# Antibody mutations against a DUF551 domain-containing protein

The surface covered by the binder combines strands and loops, with exposed hydrophobic side chains lying beside several aspartates and an arginine. It belongs to a DUF551 domain-containing protein from Streptosporangiaceae, possibly one domain of a longer chain, and the binder is an antibody Fv. All structures and outcomes here are computational predictions, and none has been measured experimentally.

Target: MSGMTAQTGVSWRPFDYEDKAATAPPTDRMVWIWETFEEGVDLGYFDGFTMRTAAGSDDCHVTHWAFMDVPPGPQS

Starting Fv: VH: QVQLLESGAELARPGASVKLSCKASGYTFADYPMQWVRQRPGQGLEWIGAIVPGYGVTRYSQKFKGKATLTADTSSSTASMQLSSLASEDSAVYYCARMMTRSSYWGQGTSVTVSS VL: DIQMTQSPSSLSASLGGKVTITCKANQDISDKLAWYQHKPGKGPRLLIYYASNLASGISSRFSGSGSGRDYSFSISNLEPEDAATYYCLQNKKTPLTFGGGTKLEIK

Predicted complex (target, then binder):
Amino acid sequence: MSGMTAQTGVSWRPFDYEDKAATAPPTDRMVWIWETFEEGVDLGYFDGFTMRTAAGSDDCHVTHWAFMDVPPGPQS
Amino acid sequence: QVQLLESGAELARPGASVKLSCKASGYTFADYPMQWVRQRPGQGLEWIGAIVPGYGVTRYSQKFKGKATLTADTSSSTASMQLSSLASEDSAVYYCARMMTRSSYWGQGTSVTVSS
Amino acid sequence: DIQMTQSPSSLSASLGGKVTITCKANQDISDKLAWYQHKPGKGPRLLIYYASNLASGISSRFSGSGSGRDYSFSISNLEPEDAATYYCLQNKKTPLTFGGGTKLEIK
């Protein structure tokens, strides 16, 4: 259970390190990640083996990801 | 086919700034990270930092914070790095690269020479 | 920062031969290691990722192995086009860090 309310216009999907086959985003596709070491949104990707930040580090703990295709509108 | 074309050689005096550019083609520029790496004369490769162009998200090696500023212009598919307060140790070849775990594409390198 | 110690710094070998290059990390990097080929005037080319996996389009004459802190890279059946400088790269933690390089000459 995510417990996290999606940011405006973003549909967060859970990621489970113990079930990567069922929960990972498409391989090598840049996505939003919810990263718990820094407690926030970052950009990252699934490299076929684990989640990485966009800078290329796997020094992150990801609980959710979201596609970047449908950004929220700028009006709050 | 992915191509990264870097700007031409730069000559600068100590204390000046230069801006290097990297024009991308053959992929959706906004959606992939662009990384910068340098090679000083007679030395190996050093990672500087990364940007995701469509979102402006950046990460820097601590060594290059305050030295390098990464930007991107998605309308022209061009990533840029500004190097400030140049010193002789900043003389190097600078590469842009789209680096991911299983694939990478690199520019040809831009030479920067800082002479006092 | 993770430091990578690469050896040797240079070597010469004959056509058809085999060479081996090593990298040692100052901490465990759990196979998050790549090998790159770099020729003058060109950008580096990815050969191996995750210590032992060939990148797309790379000849099986290139191979990698190792675990933990200790990694090896080999080129078999050497060809003239293999003359280059080779680098390991750790991509476990930022800053991403390269080994010092190995310049290979073919004689």

Numbering is sequential along each chain. Binder residues are labelled VH or VL; unlabelled residues belong to the target. Each round mutates the working design, the best so far, and is compared with it. Mutations come in pairs, so their individual effects can only be inferred.

## Round 1: VH T to Y at position 101, VL K to N at position 93

The pair scores far below the starting design. VH T101, in CDR-H3, normally hydrogen-bonds to Y45, D47 and R52, while VL K93, in CDR-L3, rests against D59. The mutant cannot be placed reliably on the target, so its contacts are unknown.

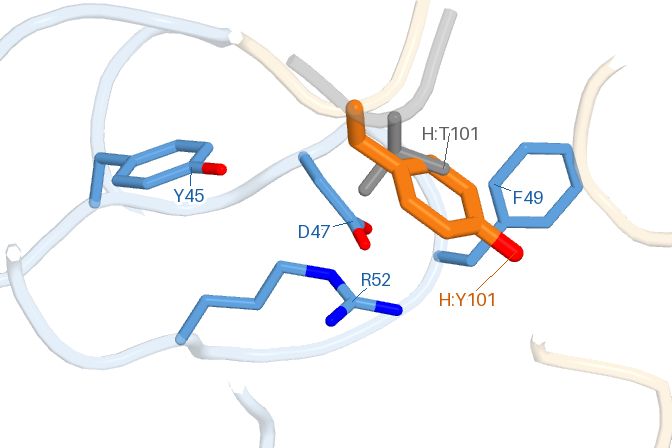
VH T to Y at position 101 near Y45, D47, F49 and R52, with the old side chain gray, the new orange and target residues blue. Dashes in these pictures mark polar contacts in a single prediction; some don't hold up in repeat predictions, and the text doesn't count them.

## Round 2: VH T to N at position 101, VL K to N at position 93

Predicted affinity is again much lower. Asparagine is polar and nearer threonine in size, yet the binding position remains uncertain. Both rounds share VL N93, so neither singles out VH position 101.

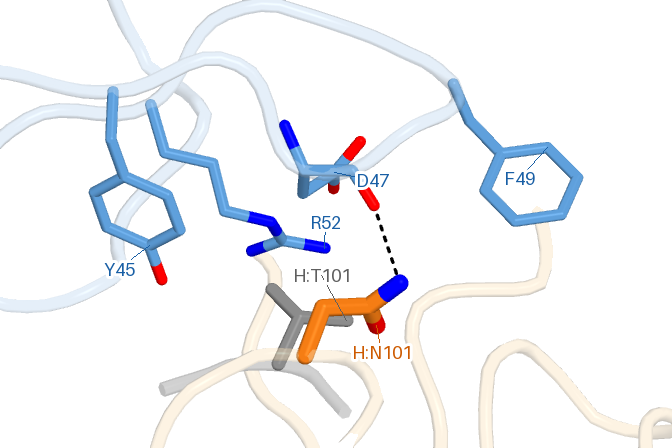
VH T to N at position 101, with Y45, D47, F49 and R52.

## Round 3: VH R to N at position 102, VL K to Q at position 93

This variant ranks lower. VH R102, in CDR-H3, forms a salt bridge with D28, which the shorter, neutral asparagine only grazes. VL Q93 still meets D59, but VL K92 loses a backbone hydrogen bond to S57. Removing positive charges beside aspartates plausibly contributes.

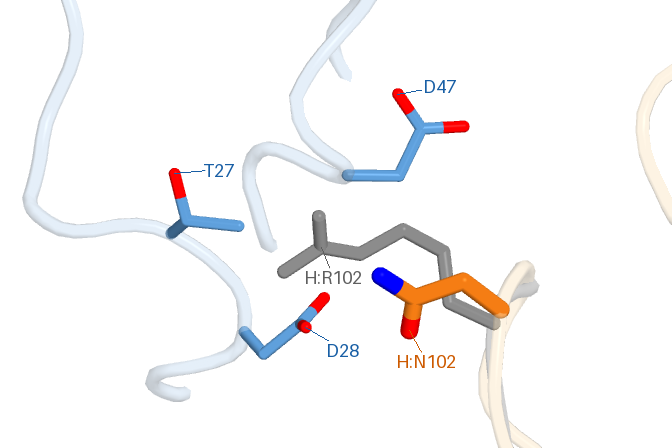
VH R to N at position 102, with T27, D28 and D47.

## Round 4: VH Q to R at position 35, VL Y to F at position 50

These mutations are expected to hurt greatly. VH Q35, in CDR-H1, sits at the fringe of A54 and A55, where arginine adds bulk and charge. VL Y50, in CDR-L2, hydrogen-bonds to D47 and R52 through a hydroxyl that phenylalanine lacks. No dependable complex emerges to distinguish these explanations.

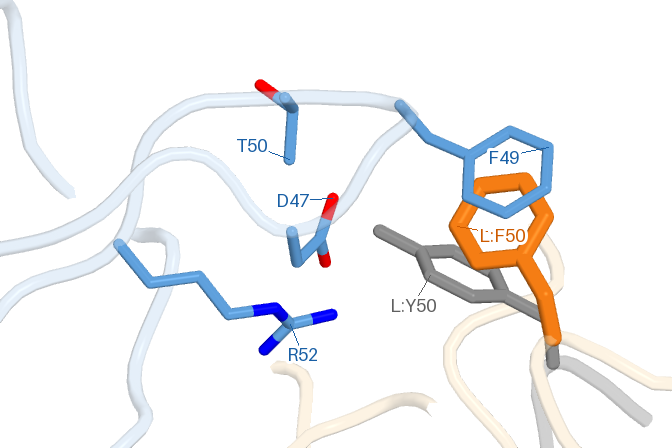
VL Y to F at position 50, with D47, F49, T50 and R52.

## Round 5: VH R to Y at position 59, VL Y to H at position 50

The pair is predicted to bind better and becomes the working design. In CDR-H2, VH Y59 trades arginine's salt bridge with D42 for a hydrogen bond, and covers A54 as well as A55. A flat ring with a polar tip seems suited to alanines bordered by an acid.

VL H50 stays against F49 but gives up tyrosine's bonds to D47 and R52, while VL N91 gains a hydrogen bond to R52.

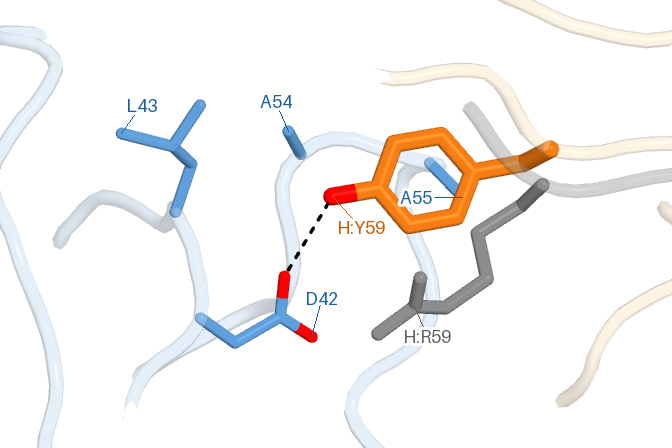
VH R to Y at position 59, with D42, L43, A54 and A55.

## Round 6: VH Y to W at position 59, VH M to F at position 100

The result falls far below the working design. VH W59 covers both alanines but loses the D42 hydrogen bond. In CDR-H3, VH F100 adds M30 to methionine's contacts with D28 and Y45, while neighbouring VH T101 loses its backbone bond to Y45. The larger rings apparently cost more than they contribute.

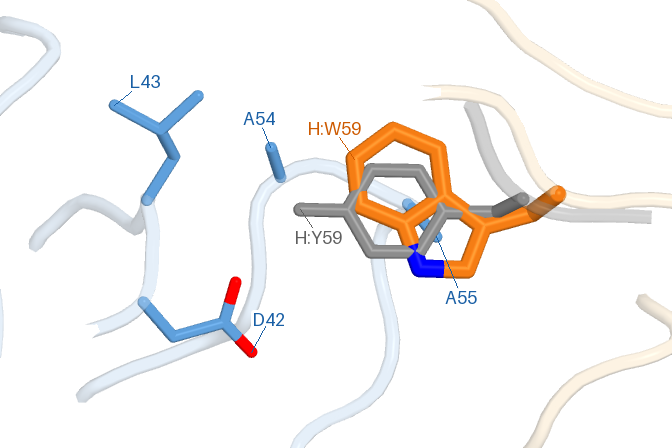
VH Y to W at position 59, with D42, L43, A54 and A55.

## Round 7: VH D to R at position 31, VH Y to K at position 59

Predicted affinity drops sharply. VH D31, in CDR-H1, merely brushes M30; arginine reaches the backbone of M68 with a hydrogen bond but approaches R29, which may repel it. VH K59 retains A55, losing A54 and D42 despite its complementary charge.

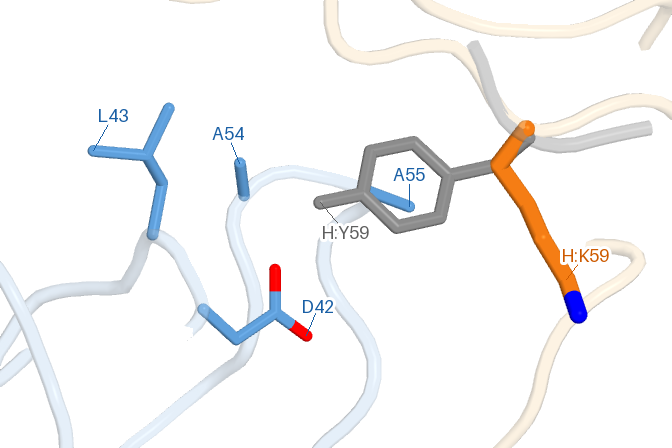
VH Y to K at position 59, with D42, L43, A54 and A55.

## Round 8: VH Y to R at position 59, VL L to I at position 96

The mutant scores lower. VH R59 touches A55 without recovering its original salt bridge, and VL position 96, in CDR-L3, remains marginal with either side chain. Since VL H50 is still present, this hints that tyrosine contributes to the gain in round 5.

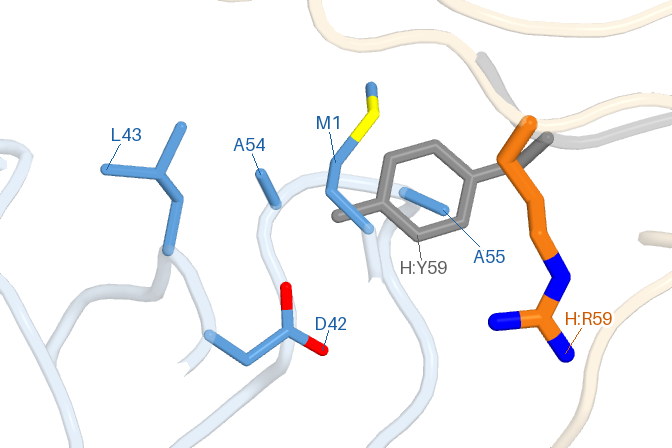
VH Y to R at position 59, with M1, D42, L43, A54 and A55.

## Round 9: VH Y to S at position 55, VH R to A at position 102

This combination is predicted to bind worse. VH Y55, in CDR-H2, fills a hydrophobic patch of W32, L43 and M68, whereas the small serine scarcely reaches L43. VH A102 forfeits the D28 salt bridge, and VH T101 loses its backbone bond to Y45. Any of these losses could matter.

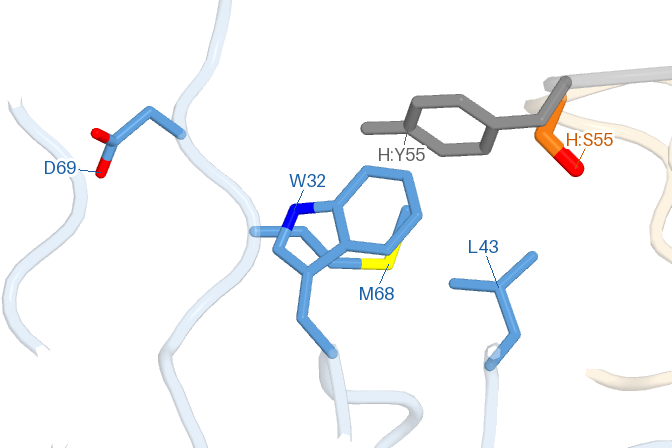
VH Y to S at position 55, with W32, L43, M68 and D69.

## Round 10: VL K to R at position 32, VL Y to H at position 49

Predicted affinity is higher, and both mutations join the working design. VL R32, in CDR-L1, preserves lysine's salt bridge with D58, although it lies near the similarly charged R52. The framework residue VL H49 meets F49 as tyrosine does.

The gains appear in CDR-H3: VH T101 adds hydrogen bonding to Y45 and contact with R52, and VH R102 bonds to the D47 backbone. The benefit may therefore be indirect, through better seating of that loop.

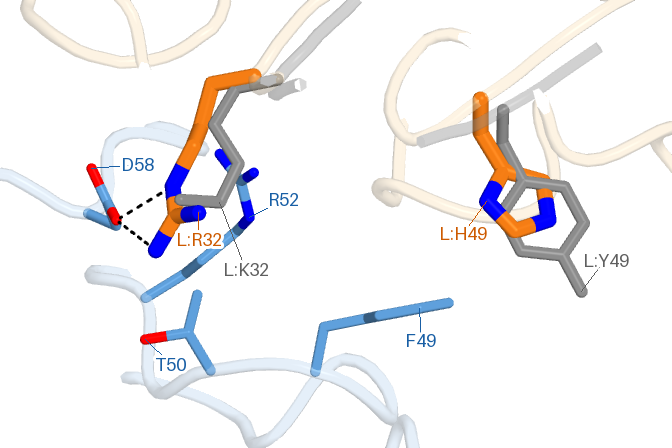
VL K to R at position 32 and Y to H at position 49, with F49, T50, R52 and D58.

## Round 11: VH V to I at position 57, VL H to Y at position 50

The ranking is essentially unchanged, so the working design stays. In CDR-H2, the longer VH I57 reaches W32 as well as L43. VL H50 by now hydrogen-bonds to D47; tyrosine does too and adds R52, but VL K92 loses its salt bridge with D58. Gains and losses may cancel.

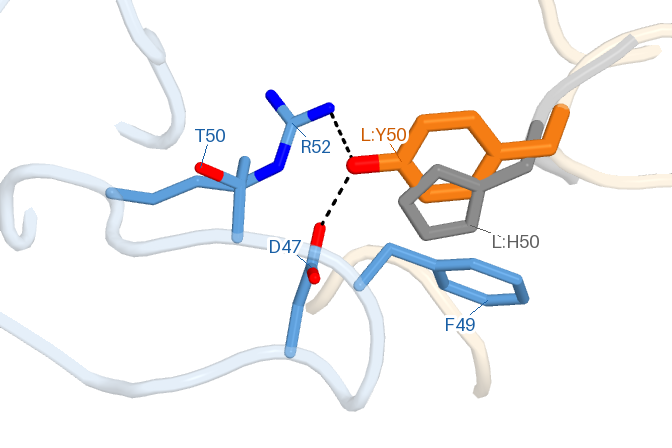
VL H to Y at position 50, with D47, F49, T50 and R52.

## Round 12: VH P to Q at position 33, VH Y to H at position 59

This design ranks much lower. VH Q33 keeps proline's contact with M30, though it may loosen CDR-H1. VH H59 covers the alanines but no longer engages D42, perhaps because histidine is shorter than tyrosine.

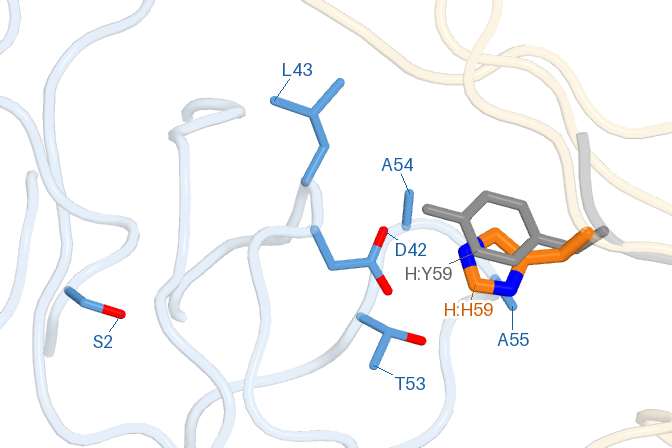
VH Y to H at position 59, with S2, D42, L43, T53, A54 and A55.

## Round 13: VH Y to R at position 59, VL N to D at position 91

Together these are expected to hurt. VH R59 makes a salt bridge with D42 but leaves A54. In CDR-L3, VL D91 converts a hydrogen bond with R52 into a salt bridge, while VH R102 loses the D47 backbone. Charge pairs must shed water to form, so they need not outperform neutral contacts.

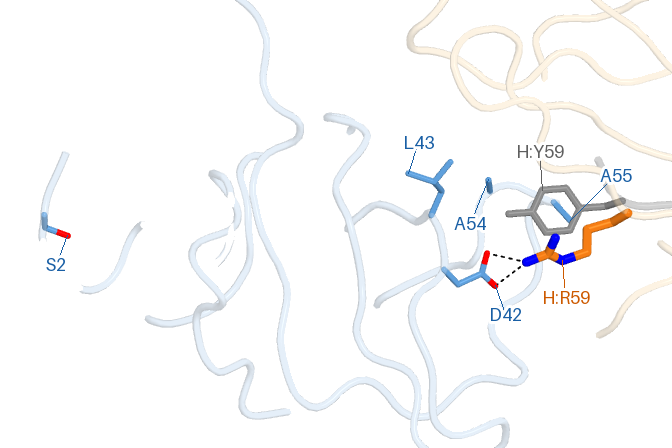
VH Y to R at position 59, with S2, D42, L43, A54 and A55.

## Round 14: VH Y to R at position 59, VH T to N at position 101

The variant is predicted to bind far worse. VH R59 again bridges to D42 and leaves A54. VH N101 keeps D47 but drops threonine's side-chain bonds to Y45 and R52, and VH R102 and VL H50 lose their bonds to D47. The drop exceeds those of the other VH R59 variants, pointing toward position 101.

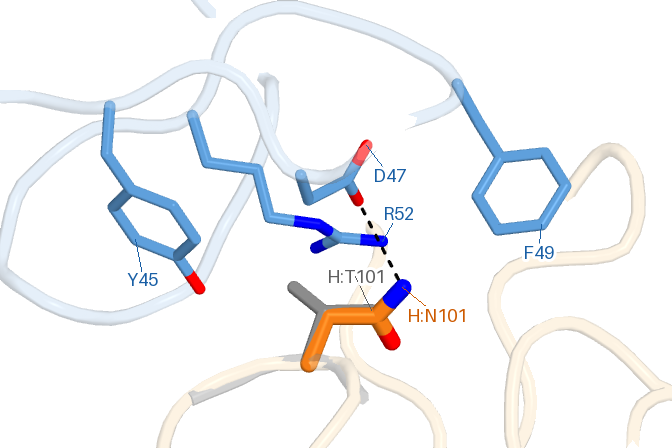
VH T to N at position 101, with Y45, D47, F49 and R52.

## Round 15: VL R to W at position 32, VL K to D at position 93

The pair scores far lower. VL W32 spreads across F49, T50 and R52, but has a hydrogen bond to D58 in place of the salt bridge. VL D93 bonds to S57 while putting negative charge beside D59. VH T101 also loses bonds to Y45. The target's acidic loop probably prefers positive partners.

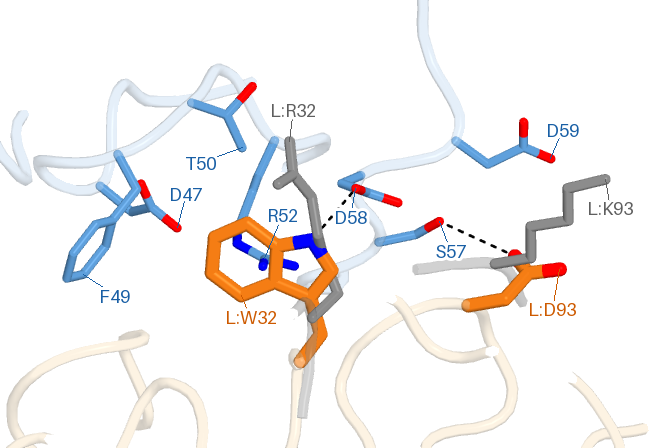
VL R to W at position 32 and K to D at position 93, with D47, F49, T50, R52, S57, D58 and D59.

## Round 16: VH T to Y at position 101, VL N to G at position 53

Predicted affinity is far lower. VH Y101 keeps its backbone bond to Y45 and reaches F49, but threonine's side-chain hydrogen bonds vanish and VL H50 loses D47. VL G53, in CDR-L2, removes only a faint contact with F49, making the disrupted polar network the likelier cause.

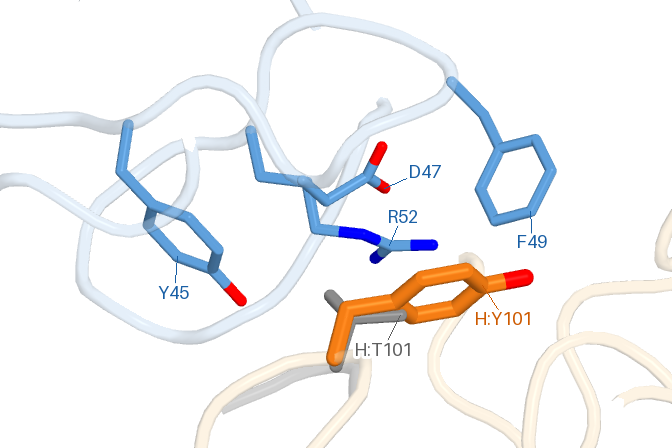
VH T to Y at position 101, with Y45, D47, F49 and R52.

## Round 17: VH Y to K at position 59, VL L to F at position 96

This mutant ranks far below the working design. VH K59 again loses D42 and A54. The bulkier VL F96 presses against G56, while VH V52 and VH V57 leave L43, suggesting that CDR-H2 shifts out of place.

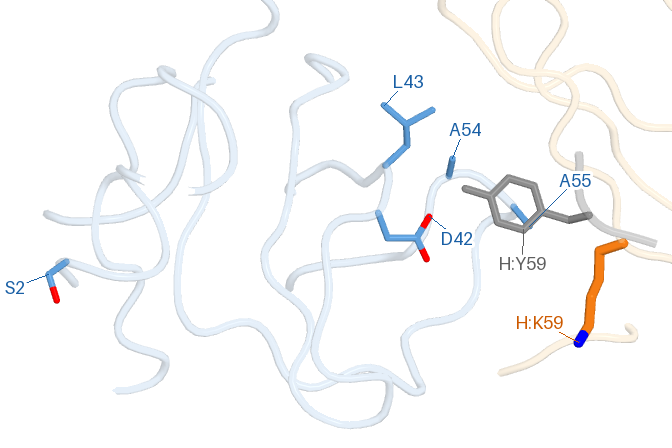
VH Y to K at position 59, with S2, D42, L43, A54 and A55.

## The final design

The best design comes from round 10, carrying VH Y59 with VL R32, VL H49 and VL H50. It is predicted to bind far better than the starting Fv, with moderate confidence in the modelled interface.

Final Fv: VH: QVQLLESGAELARPGASVKLSCKASGYTFADYPMQWVRQRPGQGLEWIGAIVPGYGVTYYSQKFKGKATLTADTSSSTASMQLSSLASEDSAVYYCARMMTRSSYWGQGTSVTVSS VL: DIQMTQSPSSLSASLGGKVTITCKANQDISDRLAWYQHKPGKGPRLLIHHASNLASGISSRFSGSGSGRDYSFSISNLEPEDAATYYCLQNKKTPLTFGGGTKLEIK

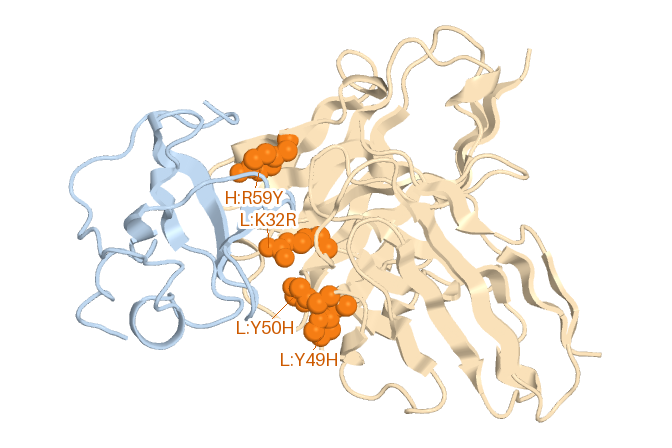
The final complex, with the target pale blue, the binder pale orange and side chains that differ from the start as orange spheres.

## What this target wants from a binder

The predictions favor a compact hydroxyl side chain, threonine, at VH position 101, among Y45, D47 and R52. At VH position 59 they favor tyrosine, which both covers A54 and A55 and bonds to D42. Every replacement of these two residues ranks lower, though always alongside another mutation.

Around them, the favored design sets aromatic VH Y55 and aliphatic VH V52 and VH V57 against the hydrophobic patch around L43. Rings at VL positions 49 and 50 meet F49, and neutral VL N91 bonds to R52. Positive side chains face the aspartates: VH R102 at D28, VL R32 and VL K92 at D58, and VL K93 at D59.

The predictions discourage shrinking VH Y55, removing those positive charges, placing an acid beside D59, and adding bulk or salt bridges at the expense of the hydrogen bonds around CDR-H3.